# Mutating an antibody Fv against an excisionase family DNA binding protein

The target is an excisionase family DNA binding protein from Sphingomonadales, possibly a single domain of it.

Target sequence: MKPYSTPEKLPCPAYLPVEPVSVRIPTAVKLTGLSRSTIYNLIRSGDLDTAKVGSVTLIPVDSLRRFVDSRRIKSE

Starting heavy chain (HC) and light chain (LC), each numbered sequentially: VH: QITLKESGPTLVKPTQTLTLTCTFSGFSLSEDGVVVSWIRQPPGKALEWLASIYYDDDKRYNPSLKSRLTVTKDTSKNQVVLTMTNMDPVDTATYYCARAKYDLMSYWGQGTLVTVSS VL: DIQMTQSPSSLSTSVGDRVTITCRASQDISNYLAWYQQKPGKAPKLLIYDANNRQSGVASRFSGSGSGTDFTFTISSLQPEDVATYFCQQTYSDYWTFGQGTKLEIK

Every structure and binding outcome here is predicted from a model of the interface, not measured.

## HC D32H, HC Y54I and HC L104E

This design scores far below the starting Fv and cannot be placed reliably on the target. Originally, HC D32 in CDR-H1 forms a salt bridge with target R24 and hydrogen bonds to the backbone of S55 and T57. HC Y54 lies against target R36 and Y40, and HC L104 against R44. Lost charge pairing and aromatic packing may both contribute.

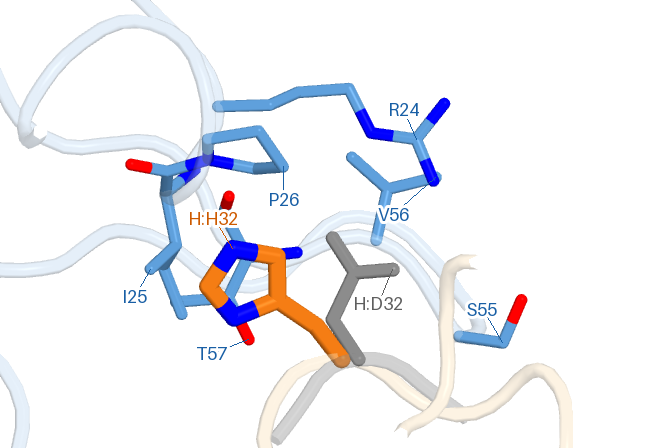
HC D32H overlaid on the starting pose, with the old side chain gray, the new one orange, and target residues including R24, S55 and T57 blue. Each close-up shows one of several predicted models, with close polar atoms joined by dashes; some don't hold up in repeat predictions, and the text doesn't count them.

## HC D32H, HC L104Y and LC Y92S

Predicted affinity is much lower than at the start, and the pose is uncertain. Histidine again removes the charge facing target R24, while tyrosine adds bulk beside R44. LC Y92 bonds to target S37 through its backbone, which serine could in principle preserve.

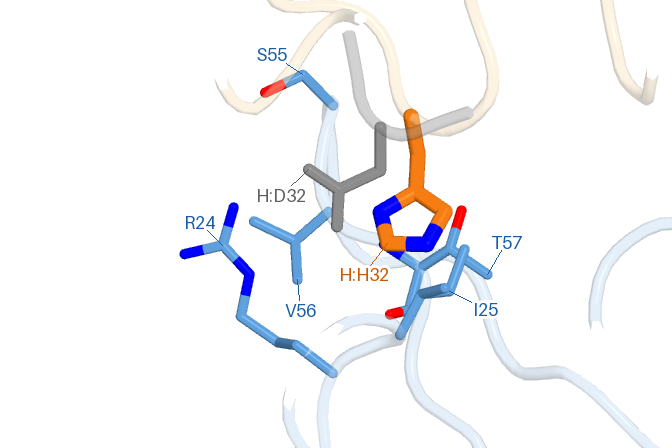
HC D32H on the starting pose, near target R24, V56 and T57.

## HC D32Y, HC K101W and LC Y32I

The design ranks far worse than the start. HC K101 in CDR-H3 sits close to target K52, so removing its charge might relieve repulsion. But large rings now replace charged residues, and LC Y32 in CDR-L1 loses the ring resting on target N41. Without a dependable pose, crowding is only a guess.

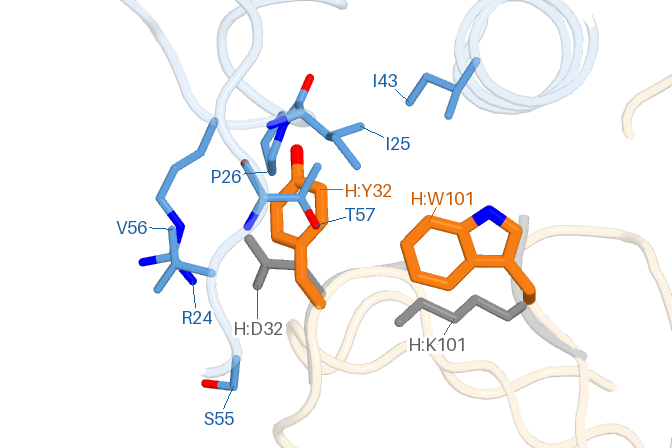
HC D32Y and HC K101W on the starting pose, with target R24, I43 and T57.

## HC Y102V, LC Y32L and LC Y92L

Predicted binding is sharply reduced from the start, with no settled geometry. HC Y102 in CDR-H3 nestles against the helical target residues Y40, I43 and R44 and hydrogen bonds to T57. Valine is probably too short to span that surface, though the LC also gives up rings near target N41 and S37.

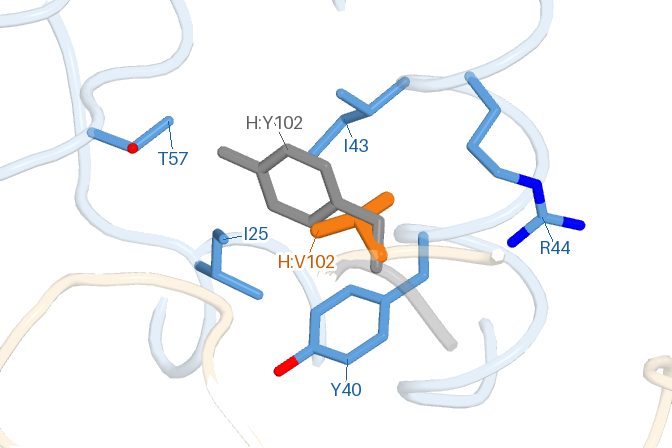
HC Y102V on the starting pose, among target Y40, I43, R44 and T57.

## HC Y54E, HC L104D and LC Y32V

This combination also scores far below the start. Acids look plausible here, since HC Y54 in CDR-H2 touches target R36 and HC L104 touches R44. No trustworthy pose emerges, but the packing surface removed at these positions and LC 32 may matter more than any added attraction.

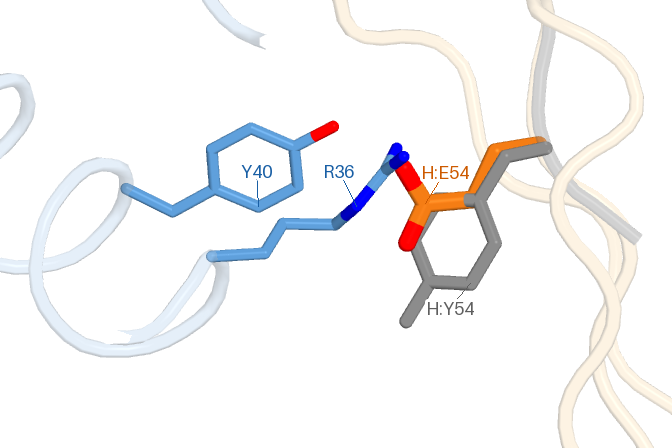
HC Y54E on the starting pose, beside target R36 and Y40.

## HC D32E, HC K101V and LC Y92H

Predicted affinity is lower than the start's, though less severely. Glutamate keeps the charge facing target R24 but is longer, perhaps spoiling the close fit along S55 to T57. Valine removes the like charge near target K52, and histidine keeps a ring near S37. The new contacts remain uncertain.

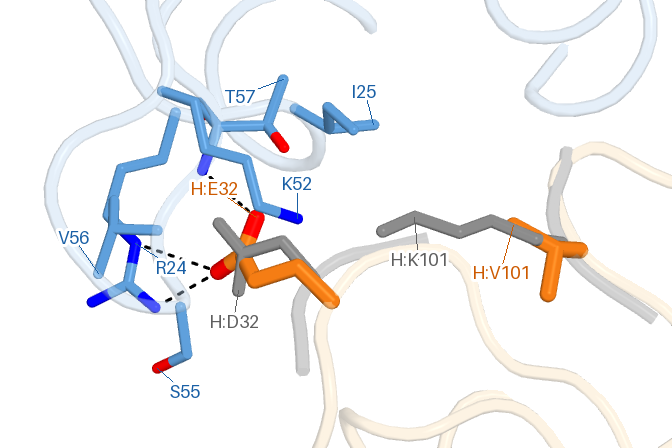
HC D32E and HC K101V with target R24, K52, S55 and T57.

## HC E31N, HC D56R and LC Y32T

Against the start, this design ranks much worse and has no reliable pose. HC D56 pairs with target R36, so arginine would likely turn attraction into repulsion. The contacts of HC E31 with target S55 and LC Y32 with target N41 may suffer too.

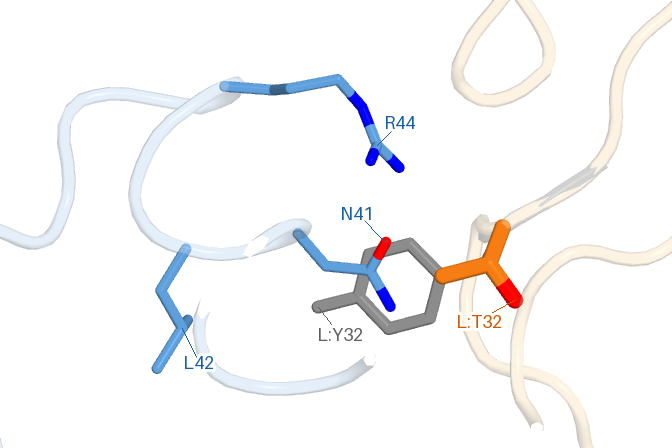
LC Y32T on the starting pose, near target N41, L42 and R44.

## HC D32R, HC Y102V and HC D103T

Predicted binding is greatly reduced relative to the start. The complex is poorly defined, but the old contacts suggest why: arginine would face target R24, valine removes the ring against Y40 and I43, and threonine alters another neighbor of Y40.

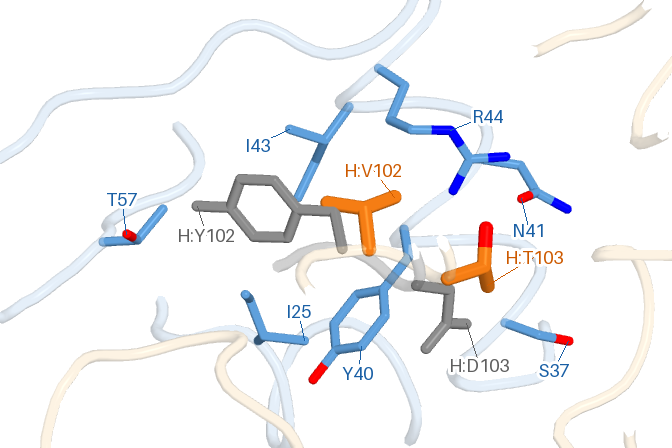
HC Y102V and HC D103T on the starting pose, with target Y40, N41 and I43.

## HC V35I, HC Y102W and HC D103N

This design scores above the start and becomes the running best, carrying all three mutations forward. HC V35 in CDR-H1 has no persistent target contact, whereas the longer isoleucine reaches Y40. HC W102 gives up the hydrogen bond to target T57, but its broader ring extends to I25 while retaining Y40, I43 and R44. HC N103 stays against target Y40 and adds hydrogen bonds to S37 and N41, as suits an amide that both donates and accepts.

Elsewhere, the backbones of LC T91 and LC S93 gain bonds to target N41 and S37, respectively. HC D32 trades its R24 salt bridge and S55 backbone bond for a new bond to target T57, and HC R60 no longer holds its charge close to target R36. Fuller coverage of the helix probably helps, but no mutation can be credited alone.

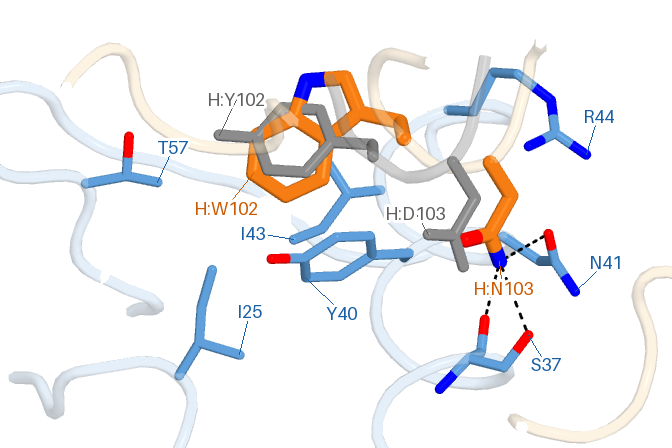
HC Y102W and HC D103N among target I25, S37, Y40 and N41.

## HC D32I, HC Y54H and LC S93R

Predicted affinity is far lower than for the running best, and placement is uncertain. Isoleucine cannot reproduce the aspartate's hydrogen bond to target T57, and histidine offers R36 and Y40 a smaller ring. LC R93 would bring positive charge near target S37, on an already basic helix.

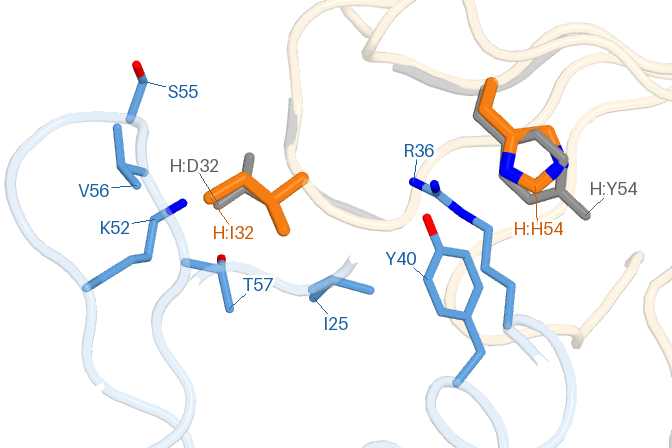
HC D32I and HC Y54H on the earlier pose, with target R36, Y40 and T57.

## HC I35Y, HC W102M and LC Y32L

The result ranks far worse than the running best, without a credible pose. Tyrosine may be too large where HC I35 meets target Y40. Methionine and leucine are hydrophobic but lack the flat faces that HC W102 and LC Y32 present to the helix.

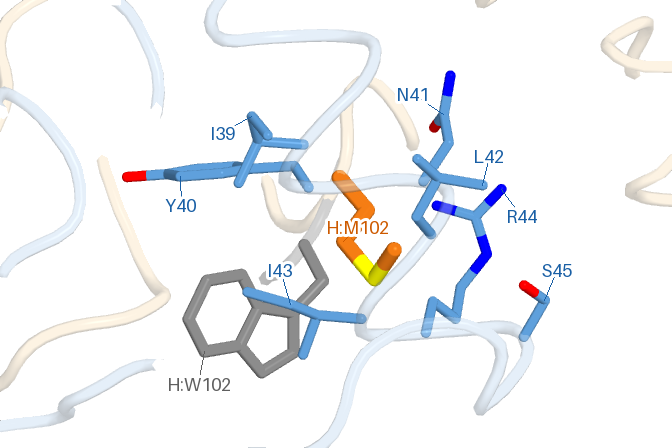
HC W102M on the earlier pose, beside target Y40, I43 and R44.

## HC D32L, LC Y49W and LC D50T

These mutations score far below the running best. LC D50 in CDR-L2 forms a salt bridge with target R44 that threonine cannot make, while the framework residue LC Y49 only grazes that arginine. Leucine also removes a polar partner of target T57. These losses are plausible causes, though the new arrangement is unresolved.

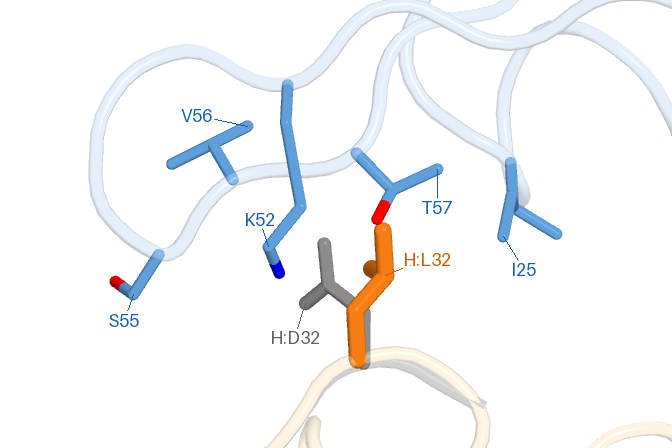
HC D32L on the earlier pose, near target S55, V56 and T57.

## HC Y55W, LC D50F and LC D94W

Predicted binding is strongly reduced against the running best, and no clear pose emerges. HC Y55 only brushes target I25, R36 and Y40. Any benefit from enlarging it is probably outweighed by replacing LC D50, which pairs with target R44, and LC D94, which bonds to the backbone of target S37.

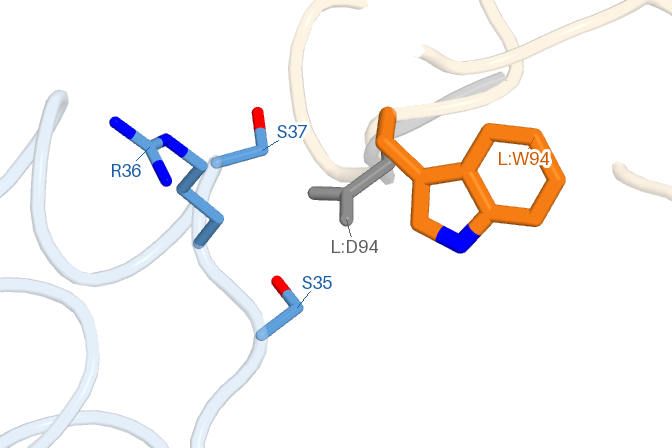
LC D94W on the earlier pose, with target S35, R36 and S37.

## HC D58E, HC W102Y and LC T91D

Predicted binding is essentially unchanged, so the running best stays. HC E58 still touches target R36 but loses the salt bridge. HC Y102 recovers the hydrogen bond to target T57 while giving up packing against I25 and R44. LC D91 exchanges backbone bonds to target S37 and N41 for a salt bridge with R44, and HC D32 pairs with target R24 again. Gains and losses appear to cancel.

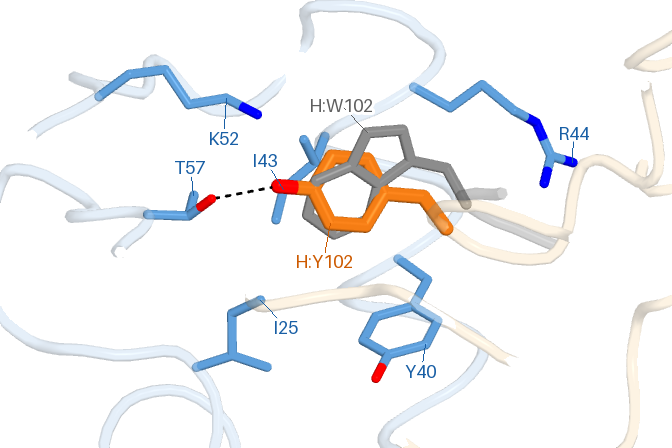
HC W102Y among target I25, Y40, I43 and T57.

## HC D32N, HC W102Y and HC N103L

This design ranks far worse than the running best, with uncertain geometry. Tyrosine at HC 102 is tolerated in the preceding design, so suspicion falls on the other mutations. Leucine cannot make the amide's bonds to target S37 and N41, and HC N32 lacks the charge to pair with target R24.

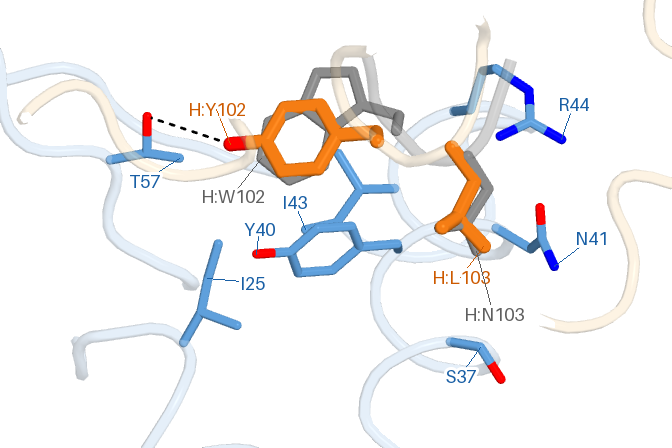
HC W102Y and HC N103L on the earlier pose, with target S37, Y40 and N41.

## HC R60V, HC W102F and LC Y95L

Predicted affinity is much higher than for the running best, and all three mutations are kept. HC F102 retains contact with target I25, Y40 and I43 and its backbone bond to R44, while its packing shifts from R44 to T57. A compact, nonpolar ring may suit this largely hydrophobic patch. HC 60 only skims target R36 before and after, but valine removes a positive charge beside it. LC 95 has no lasting target contact either way, so contacts do not explain its role.

HC D32 regains its bonds to target R24 and S55. Against that, HC D56 loses its salt bridge to target R36, LC S93 loses its bond to S37, and HC K101 again approaches K52. The gain belongs to the combination.

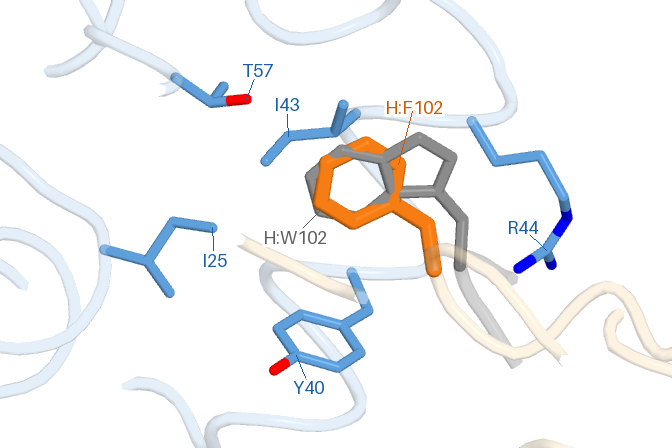
HC W102F among target I25, Y40, I43, R44 and T57.

## HC E31R, HC D32R and HC F102R

The design scores far below the new running best and cannot be positioned with confidence. Arginines replace the acids beside target S55 and R24, probably repelling the latter, while HC R102 would put a charge against target I25 and I43.

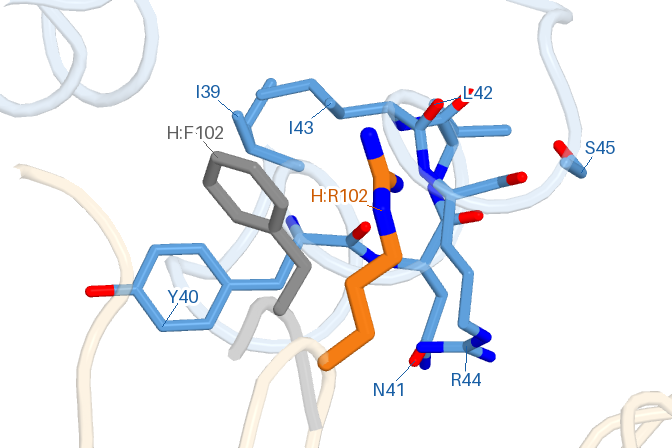
HC F102R on the earlier pose, near target Y40, I43 and R44.

## What the predictions favor

The best design overall carries HC V35I, R60V, Y102F and D103N with LC Y95L. It ranks far better than the start, and its interface is modeled with moderate confidence.

Final sequence: VH: QITLKESGPTLVKPTQTLTLTCTFSGFSLSEDGVIVSWIRQPPGKALEWLASIYYDDDKVYNPSLKSRLTVTKDTSKNQVVLTMTNMDPVDTATYYCARAKFNLMSYWGQGTLVTVSS VL: DIQMTQSPSSLSTSVGDRVTITCRASQDISNYLAWYQQKPGKAPKLLIYDANNRQSGVASRFSGSGSGTDFTFTISSLQPEDVATYFCQQTYSDLWTFGQGTKLEIK

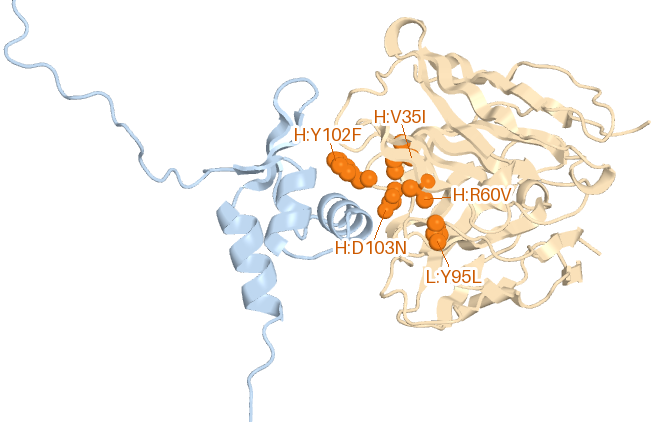
The final complex, with the target pale blue, the binder pale orange and side chains that differ from the start as orange spheres.

Because mutations always come in groups, preferences at single positions are inferences. The predictions favor an aromatic ring at HC 102, phenylalanine in the best design, against target I25, Y40, I43 and T57. Around it, HC I35 and HC Y54 cover target Y40, HC L104 meets R44, and LC Y32 rests on N41. An amide at HC 103 and the backbone of LC 91 and 92 supply hydrogen bonds to target S37 and N41.

The target's arginines favor short acids: HC D32 for R24, HC D58 and LC D94 for R36, and LC D50 for R44. Every design replacing HC D32 or LC D50 ranks worse, although one design improves without the R24 salt bridge itself.

The predictions disfavor adding positive charge near this basic surface, putting a nonaromatic residue at HC 102, removing the tyrosines at HC 54 or LC 32, and exchanging polar bonding partners for hydrophobic bulk.